User: The target is a YCII-related domain-containing protein from Actinomycetes, possibly a single domain of it, and the binder is a nanobody.

Target sequence: MATFAVTYTYSDATTAGRDEHRPRHVEFLKSVFEEGLLVKSGPFGPEEAPGALLIIKGENKVEVETLMNRDPFHQNNLIDQREIRQWNIFFGADQN

Starting design: EVQLVESGGGLVQAGGSLRLSCVASGITLSDDYNAWYRQPPGNERDWVATIYGGKTHYADSVKGRFTVSRDNAKNTLYLQMNSLEPEDTATYYCWDQDNFIWGQGTLVTVSS

How does the starting design sit on the target?

Reply: Every structure and binding change here is a computed prediction, with nothing measured. Residues are numbered sequentially along each chain, with no antibody numbering scheme.

The nanobody lies against a helical stretch of the target, from Thr15 to Lys30. In CDR1, its Tyr33 hydrogen-bonds to the target's Asp19 and Arg22 and rests against that arginine. In CDR2, Thr50 touches the target's Asp19 and His57 its Thr15. In CDR3, Trp95 covers the target's Arg22, Pro23 and Val26, Gln97 meets Arg22 and Val26, and Phe100 meets Val26 and Lys30.

The framework takes part too. Its Tyr37 hydrogen-bonds to the backbone of the target's Asp19 and, like Trp102, lies against the target's Pro23, while Trp47 spans the target's Ala16, Asp19 and Glu20.

User: Is the Tyr52Trp variant a stronger binder than the starting design?

Reply: Yes, it is predicted to be stronger. In CDR2, Tyr52 only grazes Pro43, on a strand of the target, whereas tryptophan settles against it. Proline rings pair well with aromatic faces, and the larger indole probably closes a gap. This becomes the best design so far.

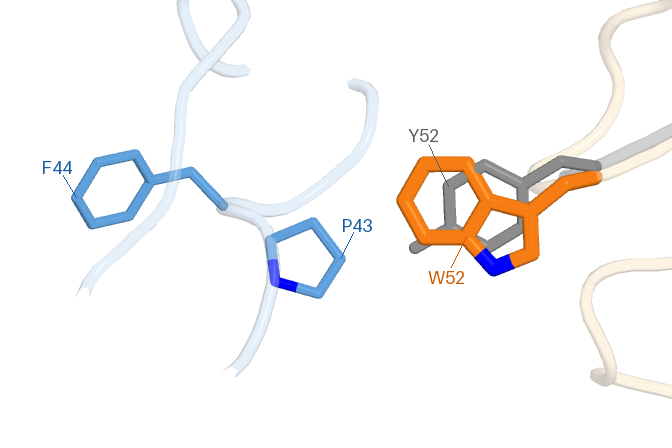
Tyr52Trp beside the target's Pro43 and Phe44, with the old side chain gray, the new one orange and target residues blue. These views use one predicted model apiece and draw its polar contacts as dashes; the text follows the consensus of the predictions, so the two can differ.

User: If the best design so far acquires His57Tyr, which way does binding move?

Reply: Sharply downward, most likely. His57 rests on the target's Thr15, and with tyrosine there the nanobody has no reliable modelled placement. The longer ring may not fit against the helix, though that is only an inference. His57 stays.

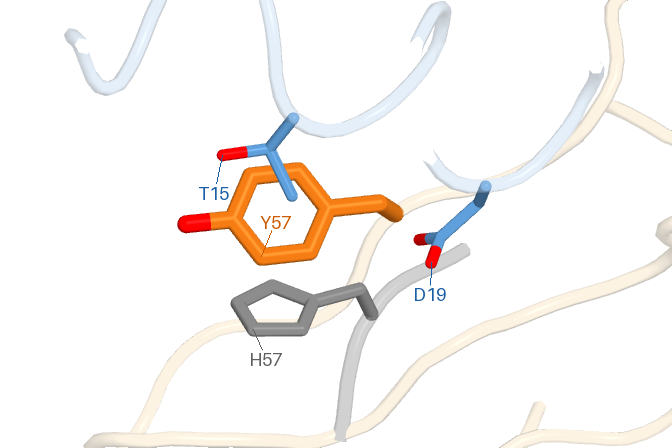
His57Tyr with the target's Thr15 and Asp19.

User: Does binding rise after Tyr33Asp?

Reply: No, predicted binding falls steeply. Tyr33 hydrogen-bonds to both Asp19 and Arg22 of the target while lying along the arginine. With aspartate, no trustworthy arrangement emerges. An acid might seem a good partner for arginine, but this one is short, lacks the ring and brings negative charge toward Asp19. The edit is dropped.

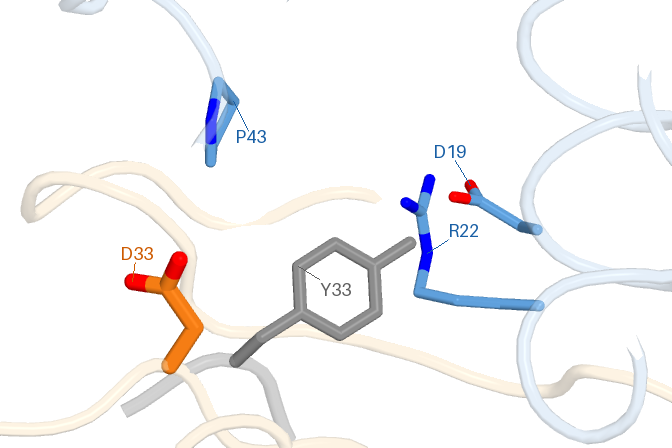
Tyr33Asp with the target's Asp19, Arg22 and Pro43.

User: Does Lys55Tyr favor or disfavor binding?

Reply: It strongly disfavors binding in the prediction. In CDR2, Lys55 hydrogen-bonds to the backbone of Pro46, in a target loop. Tyrosine leans on that proline but gives up the bond, and the binder's Thr50 loses its packing against the target's Asp19. The ring seems a poor trade for a flexible, charged hydrogen-bond donor, so Lys55 remains.

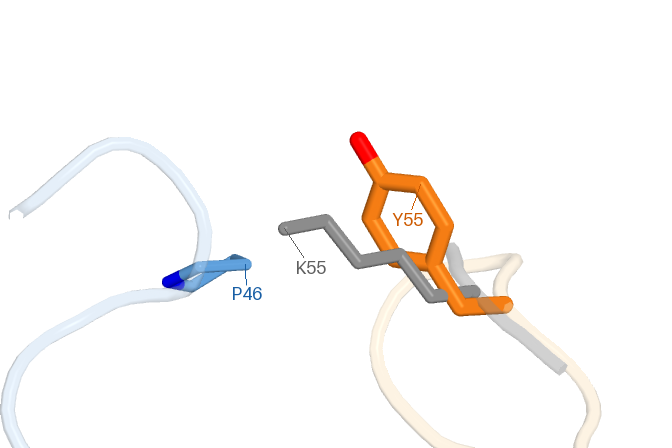
Lys55Tyr next to the target's Pro46.

User: How would you rate Trp95Lys?

Reply: Very harmful to predicted binding. Trp95 spreads across the target's Arg22, Pro23 and Val26, and the lysine variant cannot be placed with confidence. A thin, positive chain is probably a poor cover for a largely nonpolar patch bordered by arginine. Trp95 is kept.

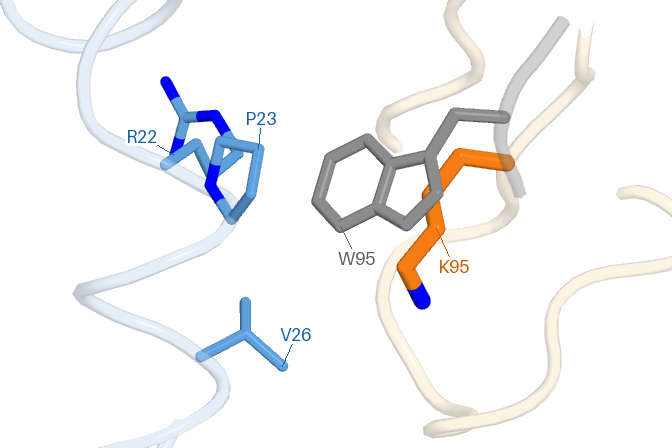
Trp95Lys facing the target's Arg22, Pro23 and Val26.

User: Quick check on Gln97Ala: gain, loss or wash?

Reply: A predicted gain. Gln97 presses on the target's Arg22 and Val26, while alanine just brushes Val26. Less contact does not by itself explain an improvement, but a polar amide may be unwelcome beside the valine. The best design so far now carries Tyr52Trp/Gln97Ala.

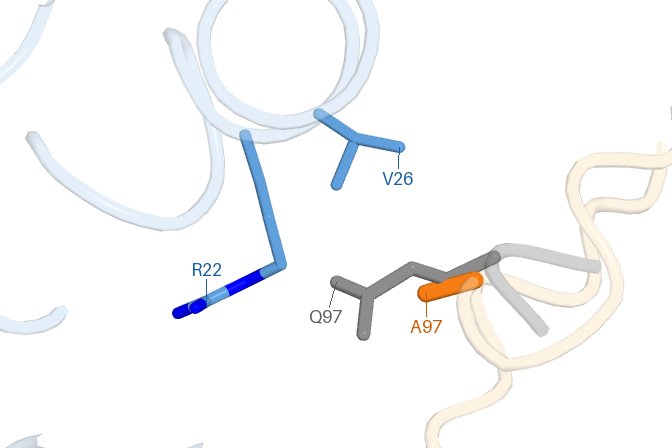
Gln97Ala near the target's Arg22 and Val26.

User: Is the Tyr33Lys variant a stronger binder than the best design so far?

Reply: No, it is expected to be much weaker. In place of tyrosine's bonds to the target's Asp19 and Arg22, there is again no dependable binding geometry. Each charge tried here complements one of those residues and opposes the other. A neutral hydroxyl can serve both, which may be why tyrosine suits the spot, along with its ring. Tyr33 stays.

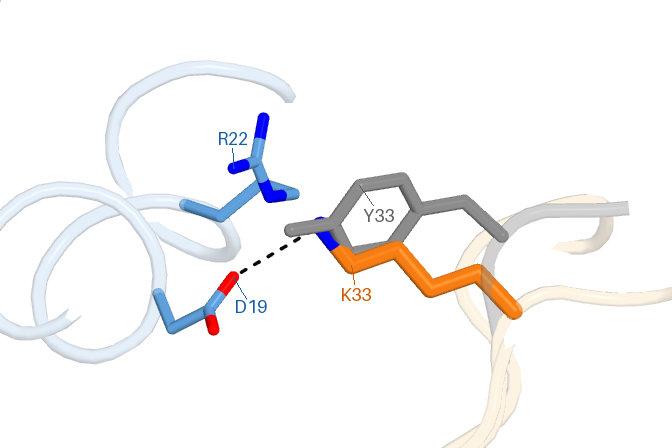
Tyr33Lys with the target's Asp19 and Arg22.

User: Suppose the design acquires Ala97Met. Where does binding go?

Reply: Probably nowhere; the prediction is about flat. Alanine hardly reaches the target's Val26, and methionine restores packing on both Val26 and Arg22 to no clear benefit. Since a long side chain is tolerated, glutamine's drawback was more plausibly polarity than size. Ala97 is retained.

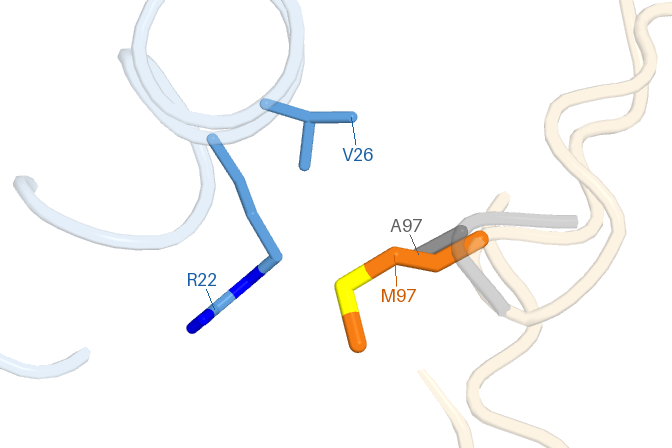
Ala97Met near the target's Arg22 and Val26.

User: Does binding rise with Trp95Ile?

Reply: No, computed binding drops a long way. Tryptophan's coverage of the target's Arg22, Pro23 and Val26 gives way to a complex with no credible placement. Isoleucine is nonpolar, so lysine's charge is unlikely to be the whole story at this position. The broad, flat indole seems to matter, and it stays.

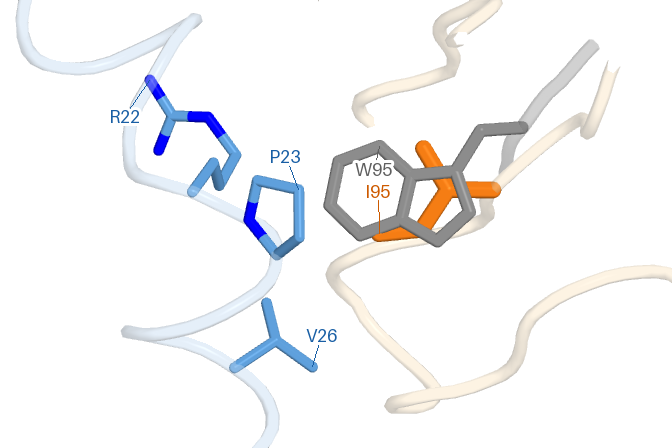
Trp95Ile facing the target's Arg22, Pro23 and Val26.

User: Does Thr50Ala favor binding or disfavor it?

Reply: It is predicted to disfavor binding heavily. In the best design so far, Thr50 both touches the target's Asp19 and hydrogen-bonds to it. Alanine has no hydroxyl to offer the carboxylate, and the modelled binding mode becomes uncertain. That small polar contact may help position CDR2, so threonine is kept.

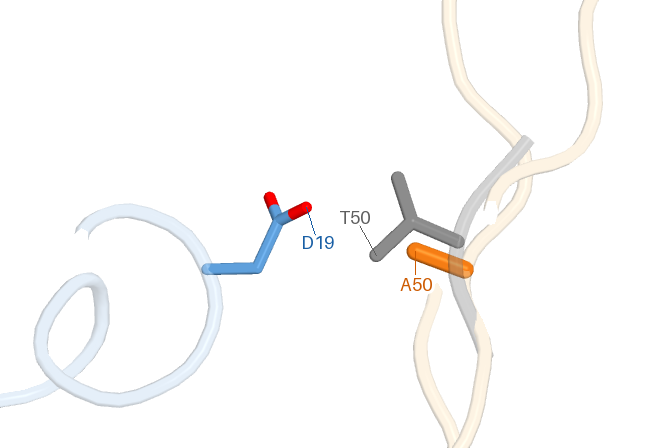
Thr50Ala beside the target's Asp19.

User: What is your rating of Thr50Lys?

Reply: Most likely very harmful. Lysine replaces threonine's hydrogen bond with a salt bridge to the target's Asp19 and still lies against it, and the binder's Trp47 gains a backbone hydrogen bond with the target's Glu20. However, the new positive charge sits close to the target's Arg22. Repulsion and extra length plausibly outweigh the added bonds, and the edit is set aside.

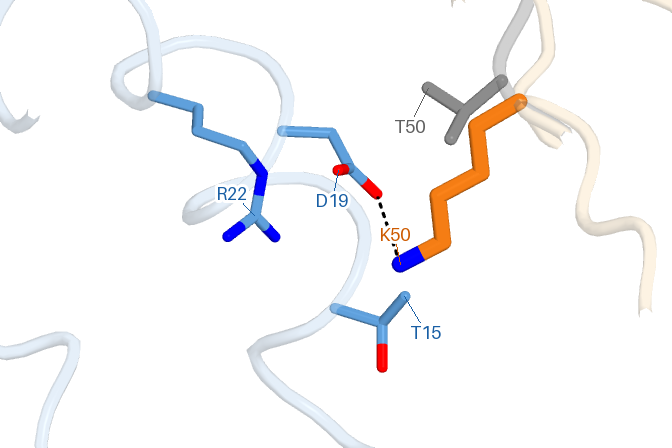
Thr50Lys among the target's Thr15, Asp19 and Arg22.

User: Is Gly53Tyr a gain, a loss or a wash?

Reply: A gain, by the prediction. Gly53 in CDR2 only skims the target's Pro46 and Glu47. Tyrosine rests on Pro46, and the binder's Lys55 now packs there too. Having a side chain at this position probably gives the nanobody more purchase on the target loop. The best design so far becomes Tyr52Trp/Gly53Tyr/Gln97Ala.

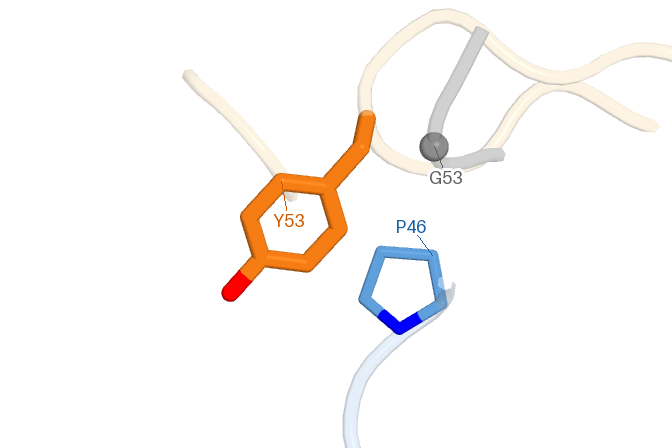
Gly53Tyr next to the target's Pro46.

User: Does the Thr50Trp variant bind more strongly than that design?

Reply: No, it is modelled as far weaker. Tryptophan hydrogen-bonds to the target's Asp19 just as threonine does, but the binder's Trp47 loses contact with the target's Ala16, and its His57 with the target's Thr15. The bulk seems to lever these neighbors off the helix. Taken with alanine and lysine, this suggests the position needs a donor that is also small. Thr50 remains.

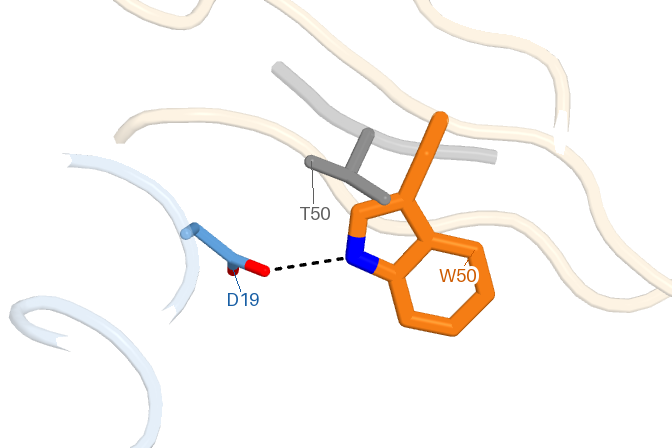
Thr50Trp beside the target's Asp19.

User: Which direction would binding take with Trp95Leu?

Reply: Well downward, most likely. Where tryptophan spans the target's Arg22, Pro23 and Val26, leucine holds no consistent contact, and the binder's Lys55 also stops packing on the target's Pro46. As with isoleucine, a smaller hydrophobic group appears unable to stand in for the indole. Trp95 stays.

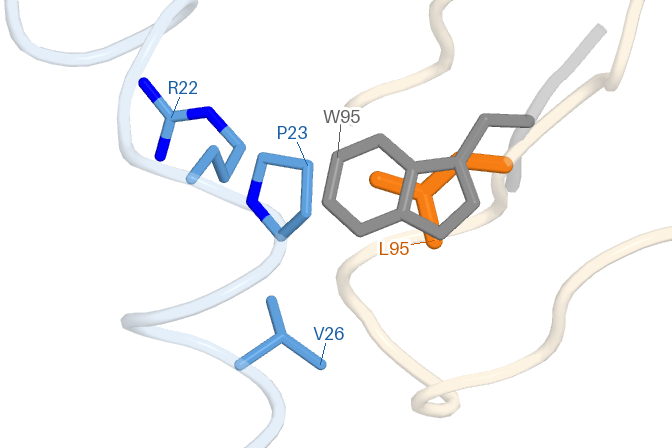
Trp95Leu facing the target's Arg22, Pro23 and Val26.

User: Does binding rise after Tyr53Lys?

Reply: No, predicted binding stays about level. Lysine lies against the target's Pro46 as tyrosine does, presumably through the hydrocarbon part of its chain. The contact therefore does not seem to require an aromatic ring. With no clear gain, Tyr53 is kept.

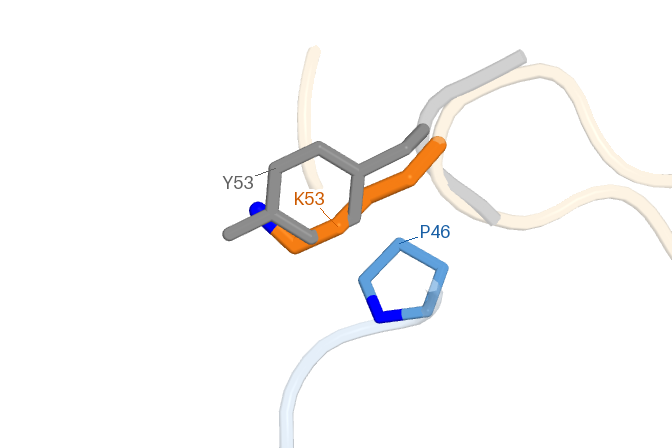
Tyr53Lys next to the target's Pro46.

User: Does Tyr53His favor or disfavor binding?

Reply: It is predicted to do neither. Histidine's smaller ring takes over tyrosine's contact with the target's Pro46. Quite different side chains fare alike here, which suggests that reaching the proline counts for more than the exact chemistry. Tyr53 remains.

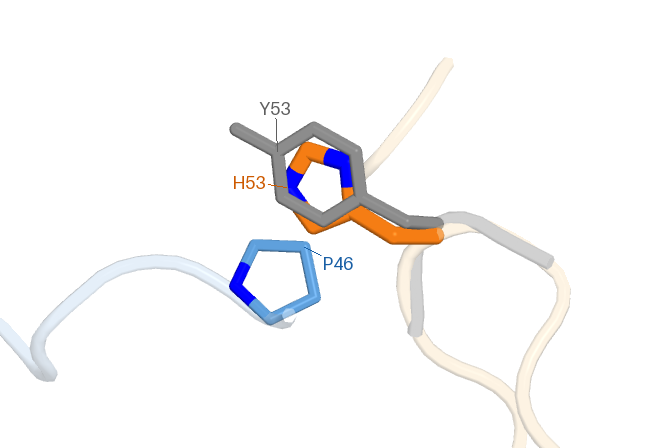
Tyr53His next to the target's Pro46.

User: Which design is best overall?

Reply: The one carrying Tyr52Trp/Gly53Tyr/Gln97Ala. It is predicted to bind far better than the start, with a confidently modelled interface.

Final design: EVQLVESGGGLVQAGGSLRLSCVASGITLSDDYNAWYRQPPGNERDWVATIWYGKTHYADSVKGRFTVSRDNAKNTLYLQMNSLEPEDTATYYCWDADNFIWGQGTLVTVSS

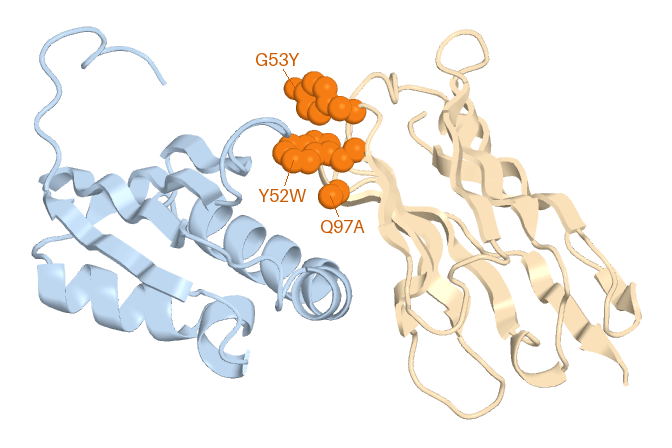
The whole final complex, with the target pale blue, the binder pale orange and the side chains that differ from the start as orange spheres.

User: What does this target want from a binder?

Reply: The predictions favor a closely fitted core on the helical stretch. The binder's Trp95 supplies a broad aromatic face over the target's Arg22, Pro23 and Val26, and its Tyr33 offers a neutral ring and hydroxyl to the target's Asp19 and Arg22. Compact side chains also suit the target's Asp19: Thr50 hydrogen-bonds to it, as does His57 in the final design. The binder's Tyr37, Trp47, Phe100 and Trp102 surround this core, though no variant tests them.

Predicted gains come at the edges. The binder's Trp52 ends up covering the target's Pro43, Gly45 and Pro46. Position 53 benefits from a side chain that reaches that same Pro46, with tyrosine, lysine and histidine about equal. Lys55 is worth keeping, and finishes in a salt bridge with the target's Glu47. At binder position 97, alanine or methionine is preferred to glutamine.

The predictions argue against either charge at binder position 33, smaller aliphatic or charged replacements for Trp95, tyrosine at 55 or 57, and either removing the hydroxyl or adding bulk at 50. A new salt bridge or packing contact is no guarantee of better predicted binding, particularly if it brings like charges together or displaces its neighbors.